# Stepwise changes to a nanobody against a phage CII family protein

The target was a phage regulatory CII family protein from Pseudomonas.

Target sequence: MSRMDLLPDAGQVLSLRQALYRAGRDYKGGVTALAHDMVLENDALQKKLKLDEERRWLNPDELEDVIRLTGSPLLLDAFMRPAAAVWYKPEPVAATQDA

Starting nanobody, numbered sequentially along the chain: QVQLVESGGGLVQAGGSLRLSCAASGFTASIFATHWYRQAPGKEREWVAAIDNYNGRTHYADSVKGRFTISRDNAKNTVYLQMNSLKPEDTAVYYCNVLLLVRPGNLPRYWGQGTQVTVSA

Backbone model:
Amino acid sequence: MSRMDLLPDAGQVLSLRQALYRAGRDYKGGVTALAHDMVLENDALQKKLKLDEERRWLNPDELEDVIRLTGSPLLLDAFMRPAAAVWYKPEPVAATQDA
Amino acid sequence: QVQLVESGGGLVQAGGSLRLSCAASGFTASIFATHWYRQAPGKEREWVAAIDNYNGRTHYADSVKGRFTISRDNAKNTVYLQMNSLKPEDTAVYYCNVLLLVRPGNLPRYWGQGTQVTVSA
Repeated sequence: MSRMDLLPDAGQVLSLRQALYRAGRDYKGGVTALAHDMVLENDALQKKLKLDEERRWLNPDELEDVIRLTGSPLLLDAFMRPAAAVWYKPEPVAATQDA
Repeated sequence: QVQLVESGGGLVQAGGSLRLSCAASGFTASIFATHWYRQAPGKEREWVAAIDNYNGRTHYADSVKGRFTISRDNAKNTVYLQMNSLKPEDTAVYYCNVLLLVRPGNLPRYWGQGTQVTVSA
């Protein structure tokens, strides 16, 4: 059984550049903290994550690290957009959270 | 039990060398990166150097570039800080800090207890 009835509206899925901008901005401490945690030069990462940047991109290893550190669902949504697909996370092995 | 143990500190004359170790044990999740910080008496803790355990990237504070080298021994799950050409202003307690990758977006930080480095004039 498909979950296709819950696909987001096209206007709610960011481009990859937009999603990367948001992931960096929303990281605790901003892009400066993200660069620090990624062990990258701050200036280099700032340039790669600018919303209007046209030439500089993360390499694949750096993109993977942004995904790891931010856990951004907006990045995952943006990545699936060219495939007209959705993503899901498997259920955690740990017990459900219940107070 | 998760533990970080720094070692290798001591007293050394200016111009000398020391190698600090940060040994990690008891971690069930991967270490994403290891950072060294230091804190001198009466001063704020400052960042010194870091190594990315996935890609091997290294980065250094300007005050230590060319004198300090960070490295990792994967077999021993240990990160080293080789400190050469030591100066009295390098005197501090040196702390390692690991960033664990429990899951994407969940990267808790762990600190060691620190090791004293004293550089005499």

All structures and changes in binding described here were computed, and none was measured.

## P104S

With P104S, predicted binding was weaker than for the starting design, which remained the reference. Pro104, in CDR3, had rested against the target's Arg68, whereas serine only grazed the target's Pro92. The whole nanobody shifted, gaining contacts with the target's Asp37 and Val39 but losing those from its Tyr37 to His36 and its Tyr54 to Arg68. The rigid proline ring may have held the loop in position.

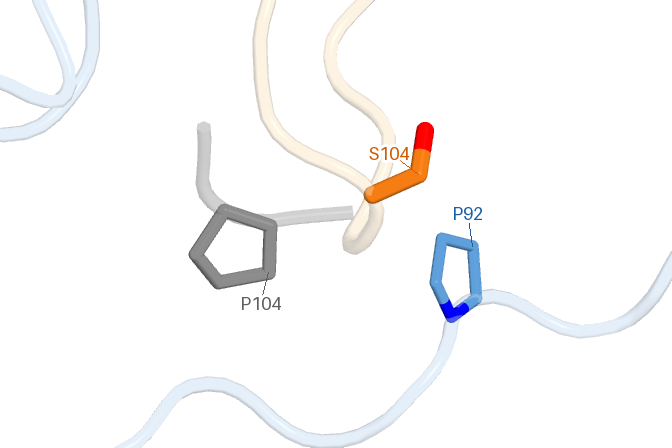
P104S near the target's Pro92, with the old binder laid onto the new pose, the old side chain gray, the new one orange and the target blue. Dashes in these pictures mark polar contacts in a single prediction; only those that persist from model to model count as bonds in the text.

## G105R

Under G105R, computed affinity fell steeply. Gly105, also in CDR3, had made a backbone-to-backbone hydrogen bond with the target's Arg68. With arginine there, the binder could not be placed reliably, so no new contacts could be read. Such a close approach of two backbones may leave little room for a side chain.

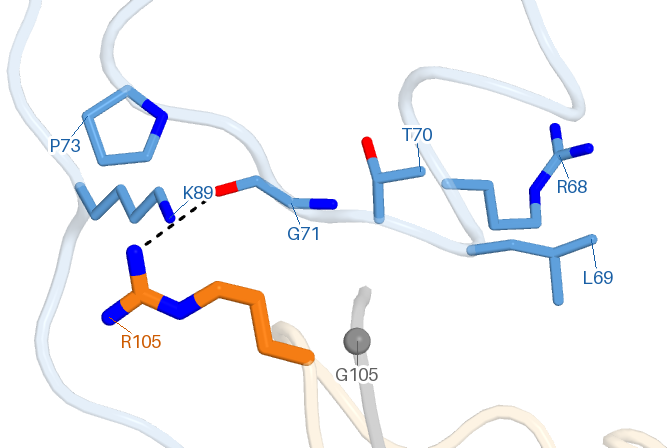
G105R with the target's Arg68, Leu69, Thr70 and Gly71.

## T58I

T58I made no appreciable difference to predicted affinity and was not kept. Threonine and isoleucine at this CDR2 position both just brushed the target's Val39, so the extra hydrophobic surface apparently found nothing to bury itself against.

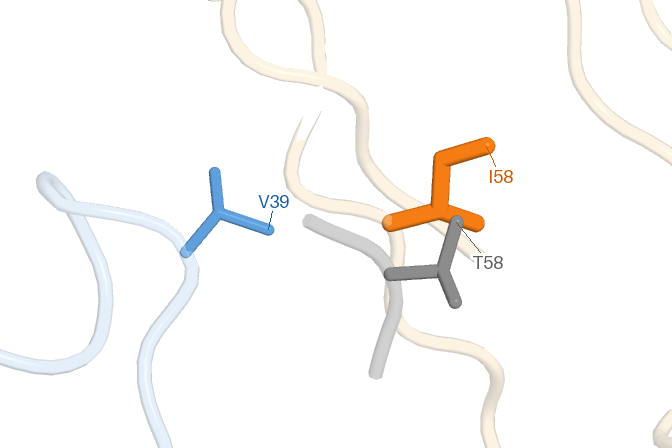
T58I beside the target's Val39.

## G105L

With G105L, modelled binding weakened sharply. Again no dependable pose emerged in place of the one in which glycine bonded to the backbone of the target's Arg68. Leucine is neutral, so arginine's charge could hardly be the whole explanation. Bulk, or a backbone conformation that suits glycine, seemed more likely.

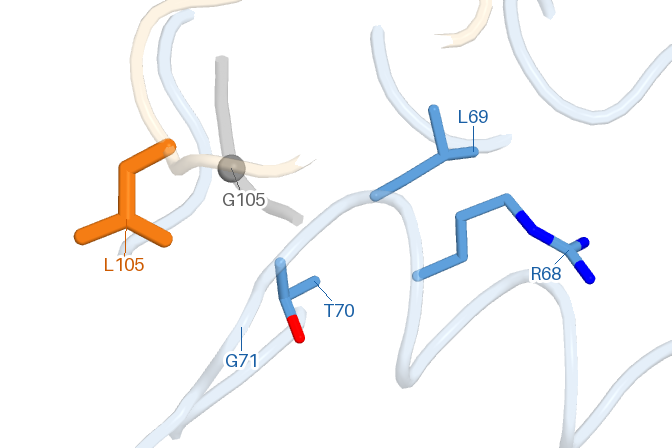
G105L with the target's Arg68, Leu69, Thr70 and Gly71.

## A50K

For A50K, predicted binding went down a long way. Ala50, in CDR2, had set its methyl group against the target's Val39, and the lysine variant had no well-defined binding position. A long, charged side chain probably could not be accommodated in that snug, nonpolar contact.

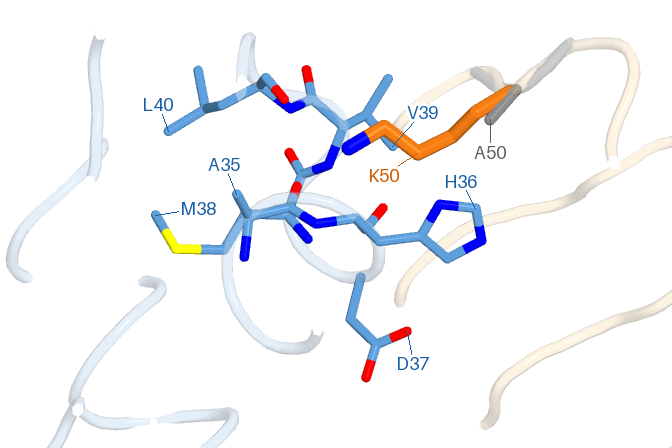
A50K laid onto the earlier design's pose, with the target's residues from Ala35 to Leu40.

## F32Y

F32Y was predicted to bind less well than the reference. Phe32, in CDR1, had lain against the target's Asp65, Arg68 and Leu69. Tyrosine kept Leu69 and hydrogen-bonded to Asp65, but left Arg68. The binder's Asn55 also lost its hold on Asp61 and Asp65, and its Tyr37 lost the bond to His36. New contacts from the binder's His35 and His59 apparently did not compensate.

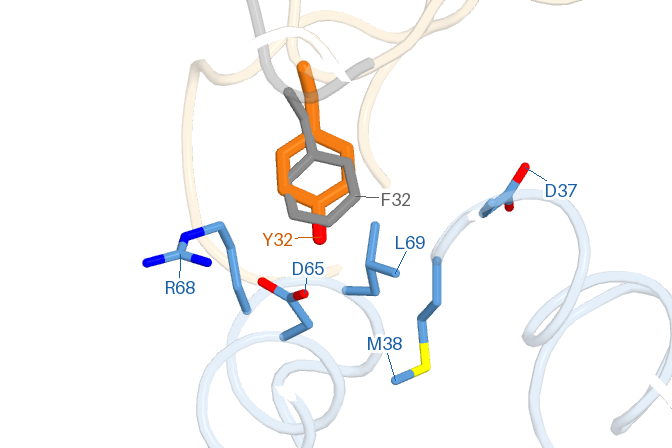
F32Y with the target's Asp37, Met38, Asp65, Arg68 and Leu69.

## F32P

Under F32P, computed affinity dropped. Of the phenylalanine's three partners on the target, proline reached only Arg68. The binder's Gly105 gained a backbone hydrogen bond to the target's Leu69, but the small ring presumably could not cover the surface that the aromatic one had.

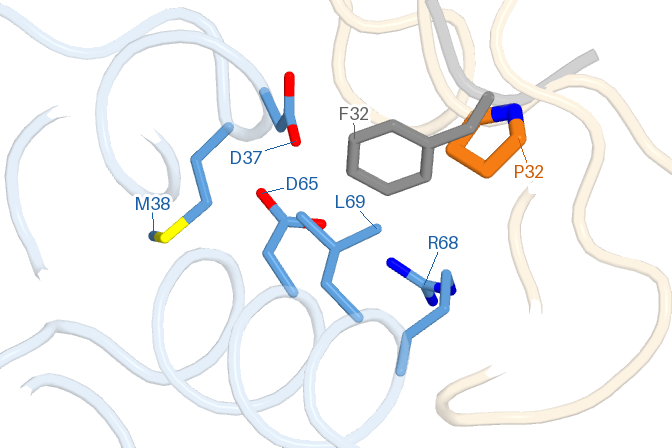
F32P with the target's Asp37, Met38, Asp65, Arg68 and Leu69.

## P104N

P104N brought a predicted loss of affinity. Asparagine gave up the proline's contact with the target's Arg68 and merely skimmed Val93. As with serine, the binder shifted, its Tyr37 parting from the target's His36 and its Tyr54 from Arg68. Two polar replacements behaving so alike suggested that proline's shape mattered here.

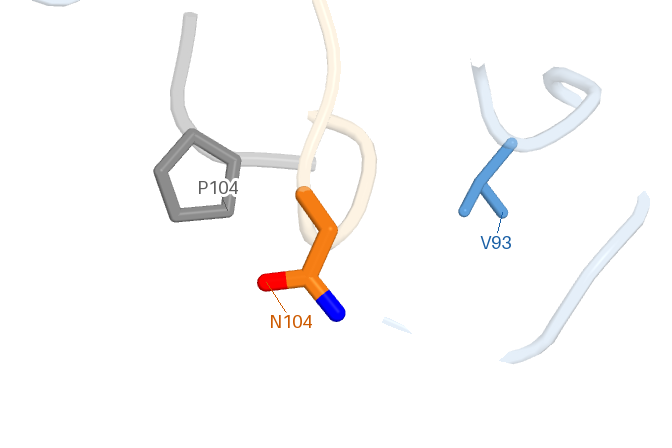
P104N near the target's Val93, with the old binder laid onto the new pose.

## I51Y

With I51Y, modelled binding weakened. Neither side chain at this CDR2 position made more than glancing contact with the target's Val39, so the effect was probably indirect. Despite some gains by the binder's His35 and His59, its Phe32, Tyr37 and Asn55 lost contact with the target's Arg68, His36 and Asp61, respectively. The larger ring may have disturbed the nanobody's own packing.

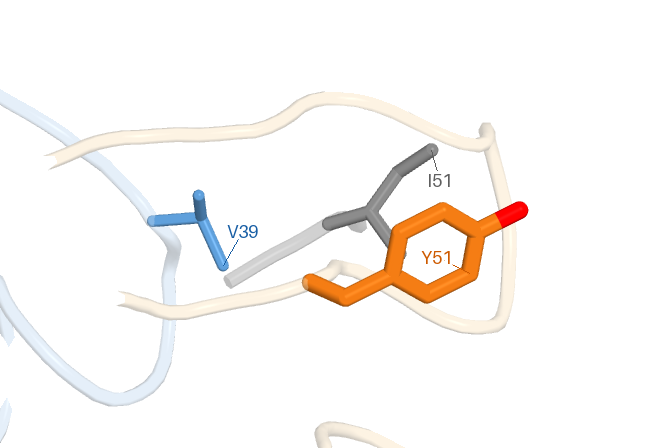
I51Y beside the target's Val39.

## R103S

For R103S, predicted binding went up, and this design became the reference. Arginine and serine at this CDR3 position both lay at the fringe of the target's Arg68. The only other difference was that the binder's Arg57 stopped touching Val39, so the contacts did not explain the gain. Removing a positive charge near Arg68 may have eased some repulsion.

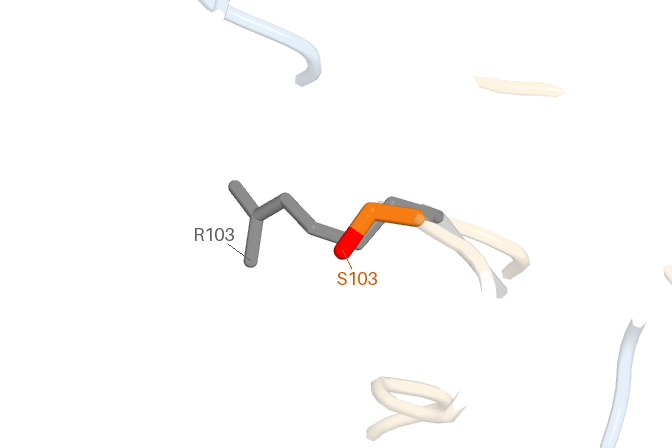
R103S, with no target residue close enough to be drawn.

## F32Y on the R103S background

F32Y was expected to bind less well than the new reference. Tyrosine hydrogen-bonded to the target's Asp65 and lay against both Asp65 and Leu69, while the binder's Arg57 regained Val39. This time the surrounding bonds survived, but the ring again lost the target's Arg68. The hydroxyl may have drawn it into a less favorable position, with the new bond too small a return.

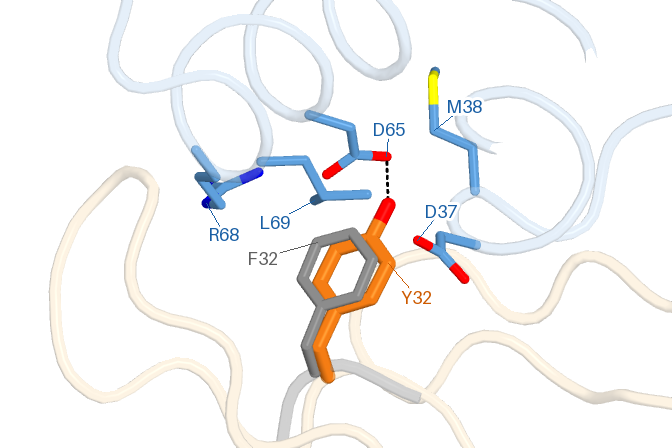
F32Y on the R103S background, with the target's Asp37, Met38, Asp65, Arg68 and Leu69.

## G105T

Under G105T, computed affinity fell far below that of the reference. Threonine is smaller than arginine or leucine, yet it too left the complex without a trustworthy pose. Charged, hydrophobic and polar replacements had now fared alike, suggesting that the backbone bond to the target's Arg68 depended on glycine's compactness or conformational freedom.

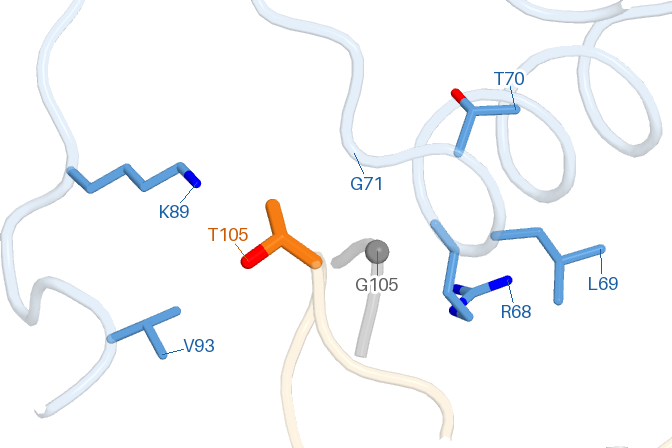
G105T with the target's Arg68, Leu69, Thr70 and Gly71.

## F27Q

F27Q left predicted affinity essentially unchanged and was not kept. Phe27, in CDR1, had only brushed the target's Thr96 and Gln97, and glutamine found no lasting partner. The binder's Phe32 lost the target's Arg68, while its His35 gained a hydrogen bond to His36 and its Leu107 reached Tyr27. These differences may have cancelled out.

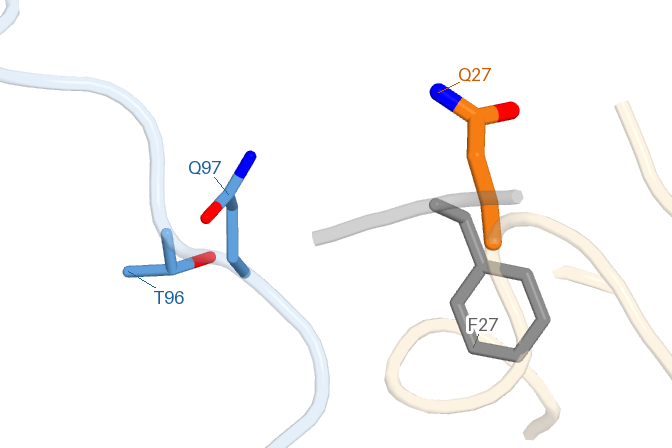
F27Q near the target's Thr96 and Gln97.

## H35I

With H35I, modelled binding weakened. The binder's His35, in CDR1, had lain against the target's His36, whereas isoleucine made only a faint contact with Asp37. The hydrogen bond from the binder's framework Tyr37 to His36 also disappeared. The flat, polar imidazole probably helped seat the target's histidine in a way that a branched aliphatic group could not.

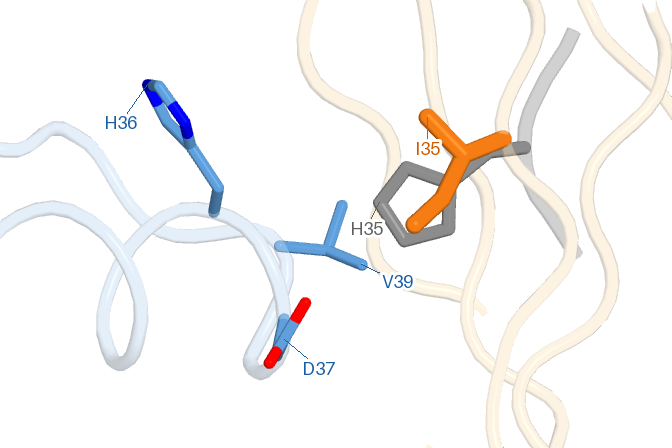
H35I with the target's His36, Asp37 and Val39.

## F27L

For F27L, predicted binding stayed about level, and the reference stood. Leucine lost the phenylalanine's marginal contacts with the target's Thr96 and Gln97 and made no stable new ones. With polar and aliphatic replacements both tolerated, this position appeared to contribute little to the interface.

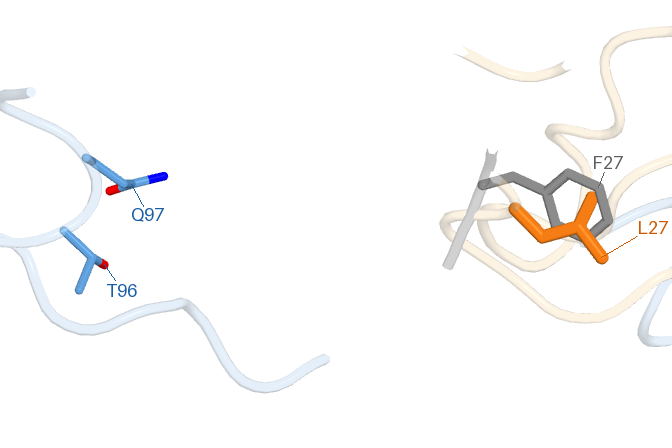
F27L near the target's Thr96 and Gln97.

## Y54Q

Y54Q was predicted to bind better than the reference and replaced it, carrying R103S along. Tyr54, in CDR2, had simply leaned on the target's Arg68. Glutamine kept that contact and added a hydrogen bond, a natural pairing for a flexible amide and a guanidinium group. The binder's Arg57 also gained a hydrogen bond to the backbone of the target's Val39, and either bond may have contributed.

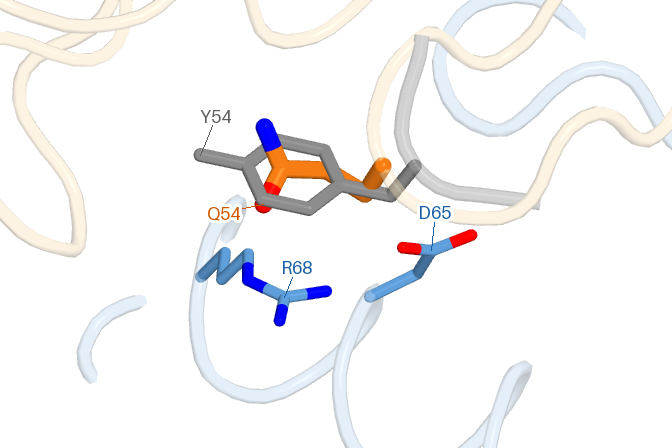
Y54Q with the target's Asp65 and Arg68.

## D52N

Under D52N, computed affinity rose, and the change was kept. Asp52, in CDR2, had touched the target's Val39 but placed its negative charge close to the target's Asp65. Asparagine, nearly the same shape, kept Val39 and hydrogen-bonded to both Asp65 and the backbone of Met38. Trading a repulsive carboxylate for a hydrogen-bond donor probably outweighed the loss of Val39 contacts by the binder's Arg57 and His59.

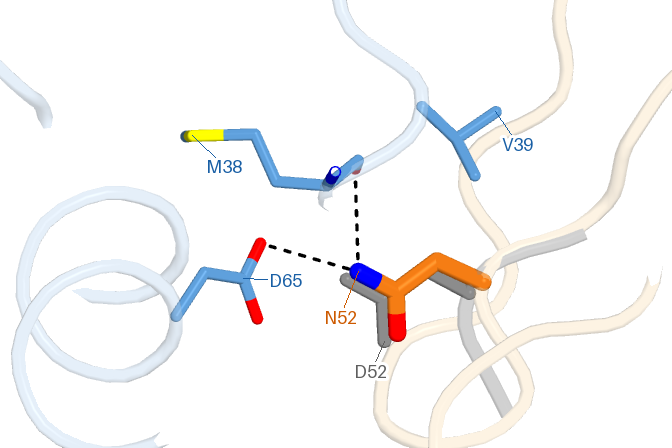
D52N with the target's Met38, Val39 and Asp65.

## The resulting design

The best design combined R103S, Y54Q and D52N. It was predicted to bind far better than the starting nanobody, and its interface was modelled with confidence. In that final model Gln54 still lay against the target's Arg68, but without the hydrogen bond, so that bond should be regarded as tentative.

Final sequence: QVQLVESGGGLVQAGGSLRLSCAASGFTASIFATHWYRQAPGKEREWVAAINNQNGRTHYADSVKGRFTISRDNAKNTVYLQMNSLKPEDTAVYYCNVLLLVSPGNLPRYWGQGTQVTVSA

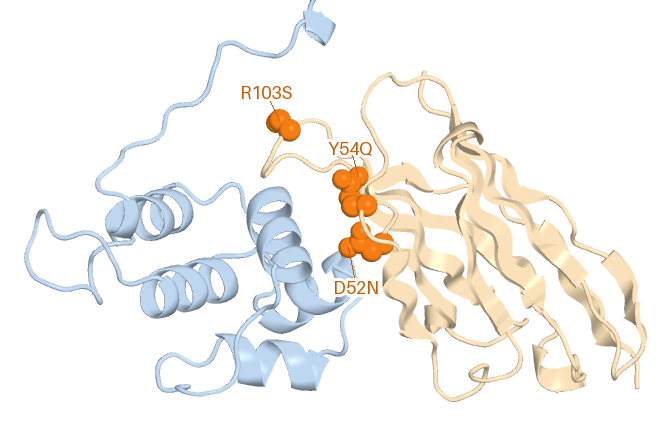
The whole final complex, with the target pale blue, the binder pale orange and the side chains that differ from the start as orange spheres.

## What this target wants from a binder

The predictions favored a binder gripping two largely helical stretches of the target, His36 to Glu41 and Asp61 to Leu69. Around the target's acidic Asp65 they favored hydrogen-bond donors and positive charge, supplied by the binder's Asn52, Asn55 and salt-bridging Arg57, with Asn52 and Arg57 also bonding to the Met38 backbone. At the target's Arg68 and Leu69 they favored phenylalanine at binder position 32, glutamine over tyrosine at 54 and, above all, glycine at 105, with proline at 104 and serine rather than arginine at 103.

On the other stretch, they favored the small Ala50 against the target's Val39, and the binder's His35 and Tyr37 against His36. Every variant seen to lose that Tyr37 hydrogen bond had weaker predicted binding. The binder's Trp47 on His36, Leu99 and salt-bridging Arg109 on Asp37, Leu101 on Arg68 and Leu107 on Leu69 were present in both the first and final models, but were never varied.

The predictions argued against a side chain at binder position 105, lysine at 50, tyrosine at 51, and negative charge near the target's Asp65, while positions 27 and 58 tolerated the changes tried. They favored tuning charge and polarity around an existing fit, and an added hydrogen bond did not pay when it came with poorer packing.